# Replacements in a minibinder against a Cytophagales ABM domain-containing protein

A methionine at the very beginning of the target's chain lay in the binding site, along with other hydrophobic side chains and an acidic stretch of helix and loop. The target was an ABM domain-containing protein from Cytophagales, and the binder was an 84-residue minibinder. Every structure and binding effect described here was computed, not measured.

Target sequence: MKMYQLVWHYECSPDQKDQFEEAYRRNGTWFHFYEKSDDYLGQELIKKVDKNDYLVIDSWVCKDSYESFLSINKAEYDQLNEQCKSLYSKEEFLGFYETVDH

Starting binder: MAREITREELREALEFLRRVFREERRKAPPEEKEDYDEFLEDAARLIFRVAALNPFKSLKKIERLIRRLLARFQASLERRRRAQ

This is the structural model for those sequences.
Amino acid sequence: MKMYQLVWHYECSPDQKDQFEEAYRRNGTWFHFYEKSDDYLGQELIKKVDKNDYLVIDSWVCKDSYESFLSINKAEYDQLNEQCKSLYSKEEFLGFYETVDH
Amino acid sequence: MAREITREELREALEFLRRVFREERRKAPPEEKEDYDEFLEDAARLIFRVAALNPFKSLKKIERLIRRLLARFQASLERRRRAQ
């Protein structure tokens, strides 16, 4: 069974690192926001070795569940985005992915 | 802070999946029983991956996820029947 995944890339300065990780880790700010949906499957936070570059991967049951959740929760989503802008120096959406089963 | 799902709770989630699966497979027409067998395998794998991605998801939430996955699967079978 495939997961629908969103992949984000972030760059942080050294003074942003700790607060960024607190907001983007499992059981952090975004995790708790998305966890309001039963179709949110979870999150991975991956850091580039010896850098403050990160990948954030959010996994969902399907695209429609994700889109419906954002539509319903748009006001809170926009508020969280504004609150988190100072935590990174660069944000880039890398795309929508799905898991490949064997 | 938030409590991680236990190995026992994960076992209970898989037992719930098997129980729900057996009931629904029994009702299915013969030509769909293999689809149900594939669903069980896929759903079980997903539950293990979800526990790894979100160890804080409660047993109750995993049981709701199982019900939603089954409903989606059954809807896909219904669409296939109507297309025939």

In the starting model, the binder's helix 2 lay against target M1, M3 and L41. The following loop reached target N27, F31 and E35, and helix 3 paired basic side chains with target E35, D38 and D39. Each round was built on and compared with the working design, the best sequence up to that point.

## Round 1: F56G

In simulations of the complex, the F56G variant was predicted to bind less favorably than the working design. Binder F56, in the loop after helix 2, had rested on target N27, whereas the glycine variant had no reliable placement. Losing the ring and loosening the backbone may both have contributed. F56 was kept.

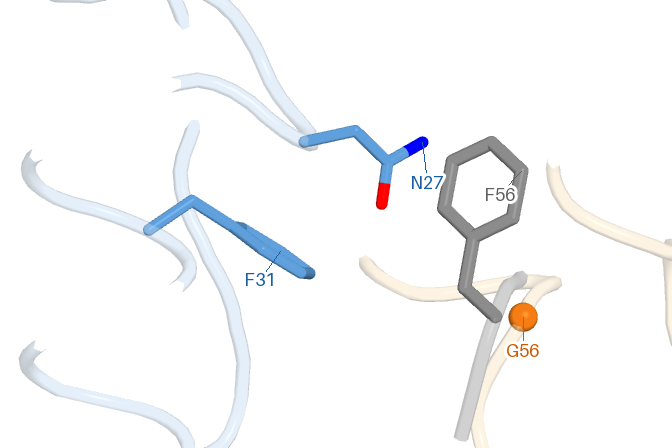
F56G beside target N27 and F31, with the old side chain in gray, the new one in orange and target residues in blue. Each close-up shows one of several predicted models, with close polar atoms joined by dashes; the text follows the consensus of the predictions, so the two can differ.

## Round 2: L46F

With L46F swapped in, the design became a much stronger predicted binder. On helix 2, the leucine had touched target M1 and M3; phenylalanine kept both and also reached L41. The larger ring probably filled this hydrophobic patch more completely.

Elsewhere, binder R49 gained a hydrogen bond to the target's M1 backbone, binder L53 met target L41, and binder N54 met target G42. Binder A52 lost its backbone hydrogen bond to target R26, and binder L69 left target V61. This variant became the working design.

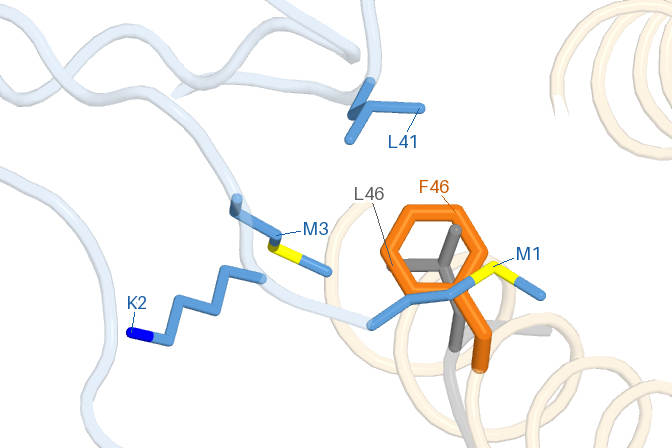
L46F with target M1, K2, M3 and L41.

## Round 3: F16A, F46L, F56Y and K61G

The variant carrying F16A, F46L, F56Y and K61G was predicted to bind far worse, and no dependable complex emerged. It reversed the gain at binder position 46 and removed K61, which had formed a salt bridge from helix 3 to target E35. It also added a hydroxyl to the ring lying on target R26, N27 and F31, and shortened F16, a helix 1 residue with no steady target contact. The reversal likely mattered, but the effects could not be separated. All were discarded.

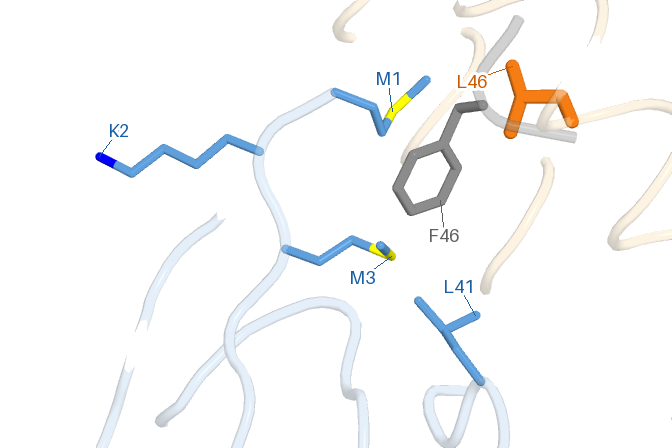
F46L with target M1, K2, M3 and L41.

## Round 4: F39Y, F46Y, P55D and R64K

With F39Y, F46Y, P55D and R64K in place, modelled binding was far weaker than for the working design, and the binder's position was uncertain. Both phenylalanines had contacted target M1, so the tyrosines may have brought hydroxyls into hydrophobic surroundings. Binder P55 had leaned on target R26, and binder R64 had paired with target D38. No single replacement could be blamed, and none was kept.

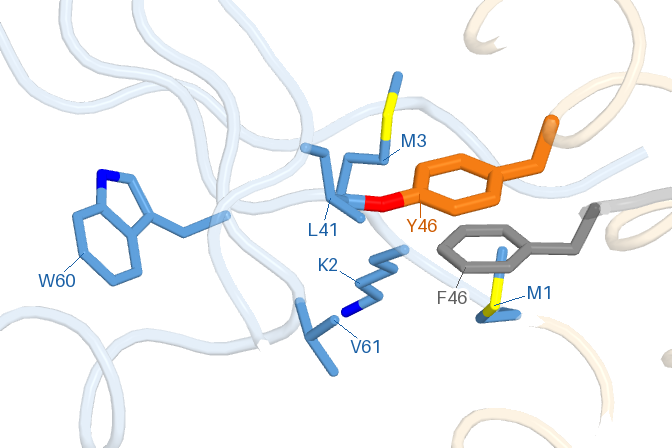
F46Y among target M1, K2, M3, L41, W60 and V61.

## Round 5: D42E, F46R, R64Q and R68V

The variant with D42E, F46R, R64Q and R68V was computed to bind far less favorably and found no convincing pose. Arginine put a charge where binder F46 had met hydrophobic side chains, while R64Q and R68V removed the positive partners of target D38 and D39. D42E lengthened a side chain that had touched target M1. Several of these changes could have hurt, and the set was dropped.

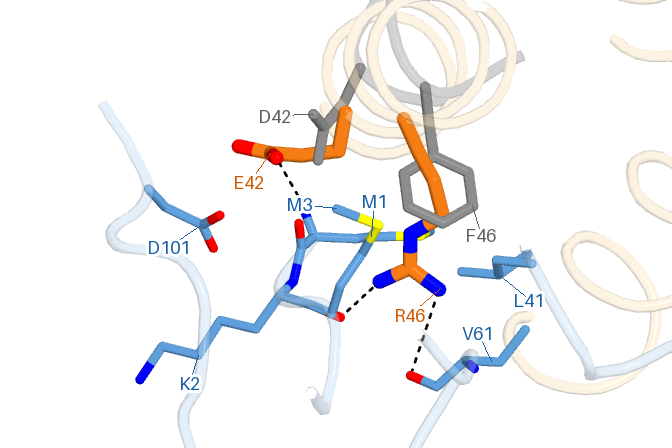
F46R and D42E near target M1, K2, M3, L41, V61 and D101.

## Round 6: A2Q

Swapping in A2Q left predicted binding about level with the working design. Near the binder's N-terminus, A2 had only grazed target N27, while the longer glutamine lay against N27 and H32. The added contact brought no evident benefit, so A2 stayed.

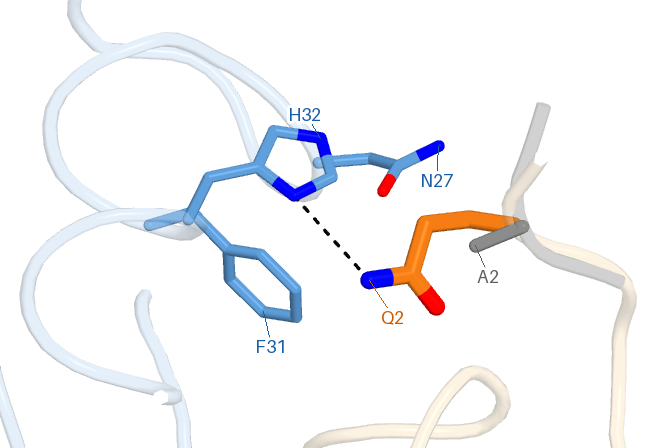
A2Q beside target N27, F31 and H32.

## Round 7: M1F, D42S, V50S and L65R

The variant with binder replacements M1F, D42S, V50S and L65R was expected to bind far worse and could not be placed with confidence. Binder V50 and L65 had contacted target L41 from helices 2 and 3, and making them polar or charged plausibly spoiled that hydrophobic packing. Binder D42 had touched target M1, while the binder's own M1 had no steady contact. Their separate effects were unresolved, and none was carried forward.

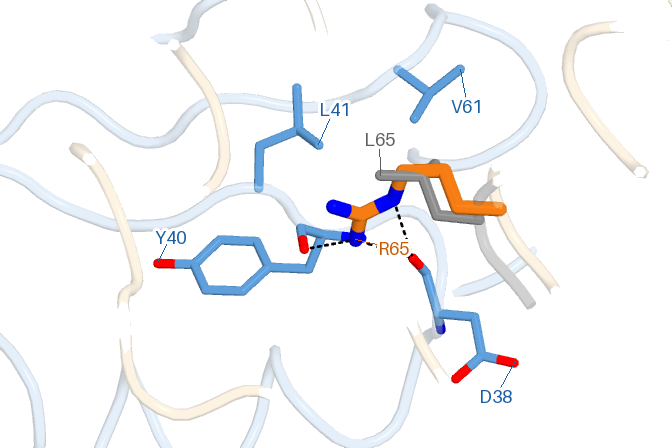
L65R with target D38, Y40, L41 and V61.

## Round 8: K57L

With K57L in place, computed binding was far weaker. From the binder's loop, K57 had made a salt bridge with target E35 and a hydrogen bond to the backbone of target Y40. Leucine, whose side chain can make neither, merely brushed E35. This lone replacement suggested that the lysine's charged tip was an important anchor, and K57 was retained.

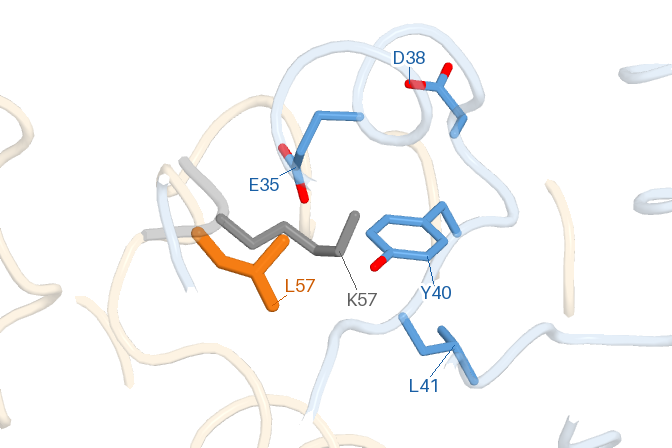
K57L near target E35, D38, Y40 and L41.

## Round 9: F39W, L53E, K61G and R64I

With F39W, L53E, K61G and R64I, predicted binding was far less favorable, and no trustworthy pose resulted. Binder L53 had nestled against target M3, L41, G42 and E44, so glutamate there may have suffered from burial and from repulsion by E44. The set also removed salt bridges to target E35 and D38 and enlarged the ring beside target M1. It was rejected without any one cause being isolated.

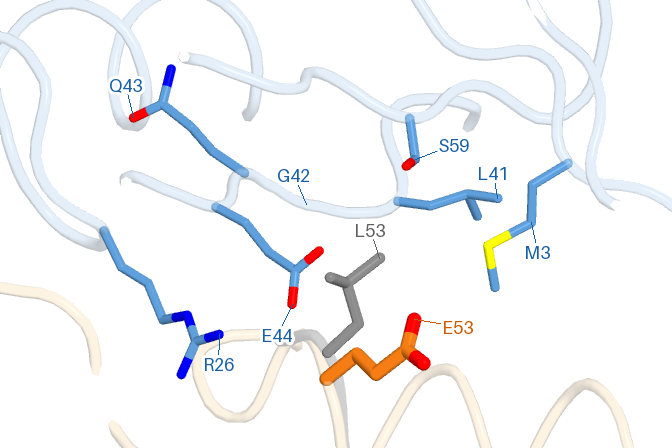
L53E laid onto the earlier design's pose, among target residues including M3, R26, L41, G42 and E44.

## Round 10: P55K

Swapping in P55K produced a much weaker predicted binder with no settled position on the target. The loop proline had rested against target R26. Lysine may have repelled that arginine, or the loop may have needed proline's rigidity to hold its shape. P55 stayed.

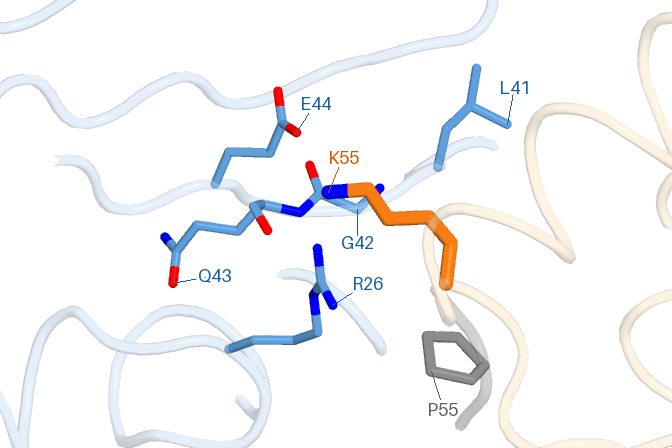
P55K laid onto the earlier design's pose, with target R26, L41, G42, Q43 and E44.

## Round 11: F39Y, F46L, N54T and R72T

The F39Y, F46L, N54T and R72T variant bound far worse in the prediction, which gave no reliable interface. Binder N54, in the loop, had touched target F31 and G42 and hydrogen-bonded to E35, an arrangement that branched threonine might not reproduce. Binder R72 had lain on target V61 and C62, and binder F39 on target M1. With the favorable F46 also gone, their individual importance remained unclear. Nothing was adopted.

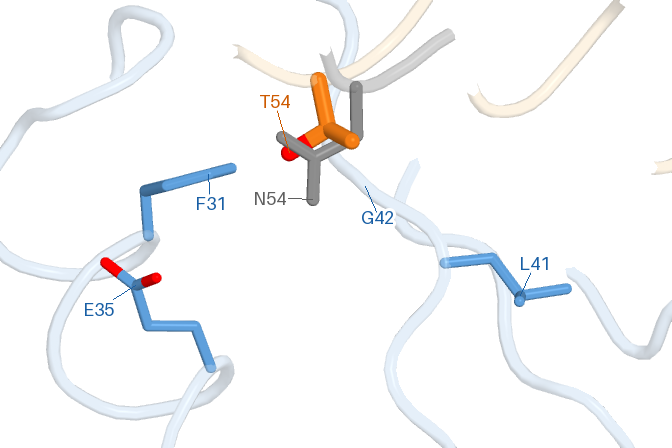
N54T with target F31, E35, L41 and G42.

## Round 12: R49Q

With R49Q in place, predicted binding was about the same as for the working design. On helix 2, R49 had contacted target M3 and hydrogen-bonded to target T99 and the M1 backbone. Glutamine only skimmed M3, which suggested that those hydrogen bonds added little net benefit. The working design kept R49.

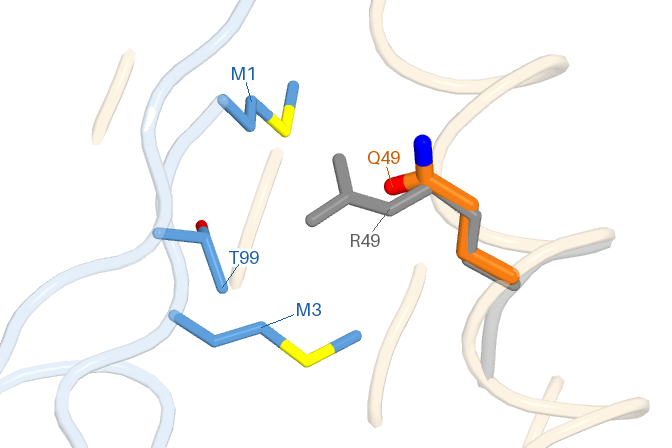
R49Q beside target M1, M3 and T99.

## Round 13: R49I

The R49I variant was predicted to bind less favorably and was set aside. Like glutamine, isoleucine lost the hydrogen bonds and scarcely reached target M3, so the contacts did not explain the difference. A branched, nonpolar side chain may have suited this helical position less well than a flexible, polar one.

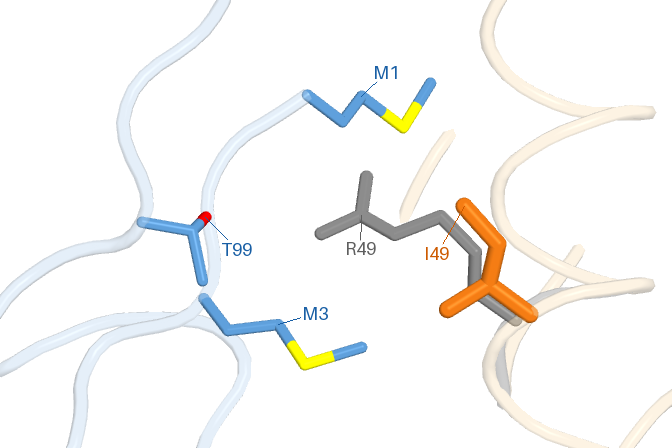
R49I beside target M1, M3 and T99.

## Round 14: R49F

Swapping in R49F made a weaker binder in the model. The ring packed against target M3 but made none of arginine's hydrogen bonds. Binder K57 gained contact with target L41, and binder L53 lost contact with target G42. Taken with glutamine and isoleucine, this suggested that polarity or flexibility mattered more here than hydrophobic packing. R49 remained.

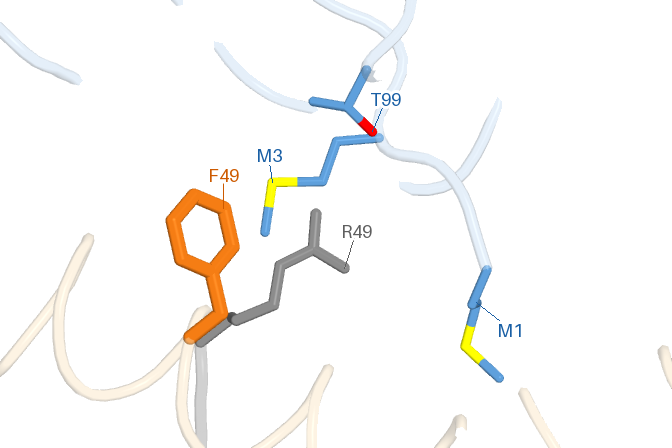
R49F beside target M1, M3 and T99.

## Round 15: A52E, L53A, R68L and L69I

The variant with A52E, L53A, R68L and L69I was predicted to bind far worse. Binder A53 kept the backbone hydrogen bond to target R26 but lost leucine's packing on target M3, L41, G42 and E44. Binder L68 traded the salt bridge with target D39 for contact with V61. Binder E52 grazed target R26, and I69 still touched target M1.

Binder F46 also lost target M3, although binder N54 gained target L41. The lost packing and charge pairing were both plausible causes, and the set was discarded.

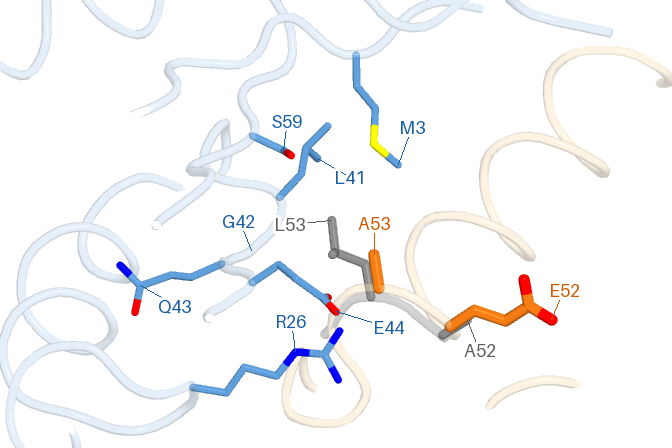
L53A and A52E among target residues including M3, R26, L41, G42 and E44.

## Round 16: V50P

With V50P in place, modelled binding was far weaker, and the complex had no well-defined arrangement. Binder V50 had sat against target L41. Proline lacks the backbone amide hydrogen that a helix relies on, so it probably distorted helix 2 between F46 and L53. V50 was kept.

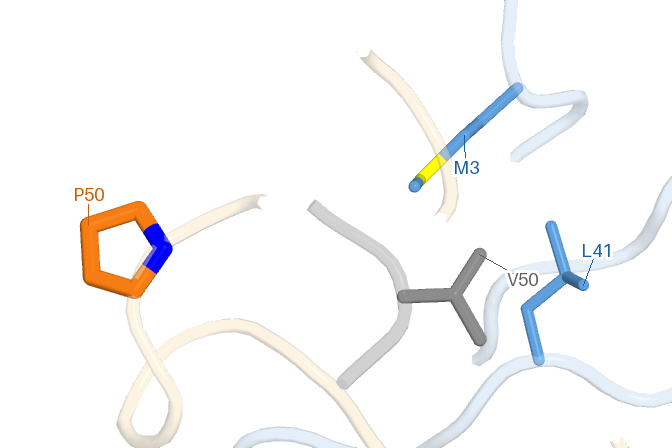
V50P laid onto the earlier design's pose, with target M3 and L41.

## Round 17: E15R, A52K, F56W and K61R

The variant with E15R, A52K, F56W and K61R was predicted to bind more favorably than the working design. Binder R61 preserved lysine's bonds to target E35 and added packing on E35, a hydrogen bond to the S37 backbone and a salt bridge with D38. Arginine's broad charged group can engage several acceptors at once, which may have suited this acidic stretch.

Binder K52 made a backbone hydrogen bond to target R26, and W56 covered target R26, N27 and F31 as phenylalanine had. R15 on helix 1 had no steady target contact, and binder N54 lost its contact with target G42. No replacement could be credited alone, and all four entered the working design.

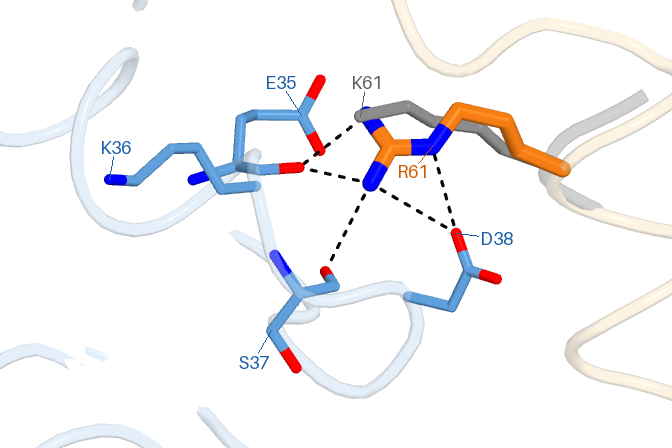
K61R with target E35, K36, S37 and D38.

## Round 18: R49Y, L53I, R68Y and L69M

Swapping in R49Y, L53I, R68Y and L69M gave a much weaker predicted binder. Binder Y49 stayed on target M3 and hydrogen-bonded to target E44 instead of M1 and T99. Binder I53 lost target M3, Y68 exchanged the salt bridge with target D39 for packing on V61, and M69 remained on target M1.

Binder D42 gained target H102, and binder N54 bonded to the target's L41 backbone. However, binder R61 lost its packing on target E35 and its bond to S37, and binder R72 left target V61. The new contacts apparently did not offset the losses, and the set was not adopted.

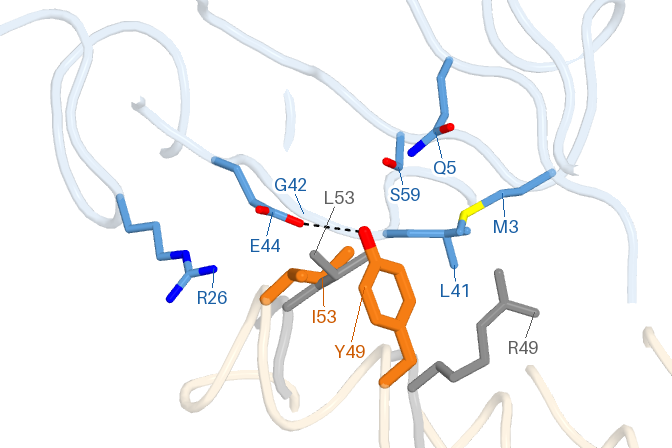
L53I and R49Y among target residues including M3, R26, L41, G42 and E44.

## The final design

The best design came from round 17 and carried E15R, L46F, A52K, F56W and K61R. It was predicted to bind far better than the start, with a confidently modelled interface.

Final binder: MAREITREELREALRFLRRVFREERRKAPPEEKEDYDEFLEDAARFIFRVAKLNPWKSLKRIERLIRRLLARFQASLERRRRAQ

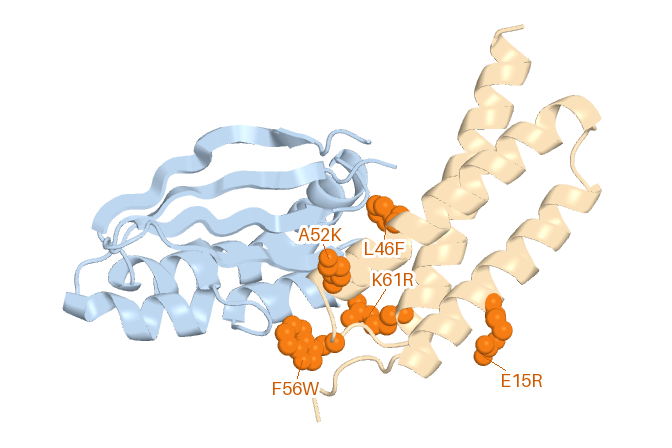
The whole final complex, with the target in pale blue, the binder in pale orange and side chains that differ from the start as orange spheres.

## What this target wants from a binder

The predictions favored hydrophobic cover over target M1, M3 and L41. Phenylalanine at binder position 46 was the clearest gain. V50, L53 and L65 shared that surface, although the evidence for the two leucines came only from combined replacements.

Along target E35, D38 and D39, the predictions favored positive side chains. Binder K57 had direct support from a single replacement, while the case for arginines at 61, 64 and 68 rested on contacts and grouped changes. The binder's loop did best with proline at 55 and an aromatic ring at 56, and position 49 accepted arginine or glutamine.

The changes to avoid, by these predictions, were proline within helix 2, lysine at 55, glycine at 56 and hydrophobic side chains at 49 or 57. Sets that put charge against the hydrophobic patch or removed partners of the acidic stretch also fared poorly.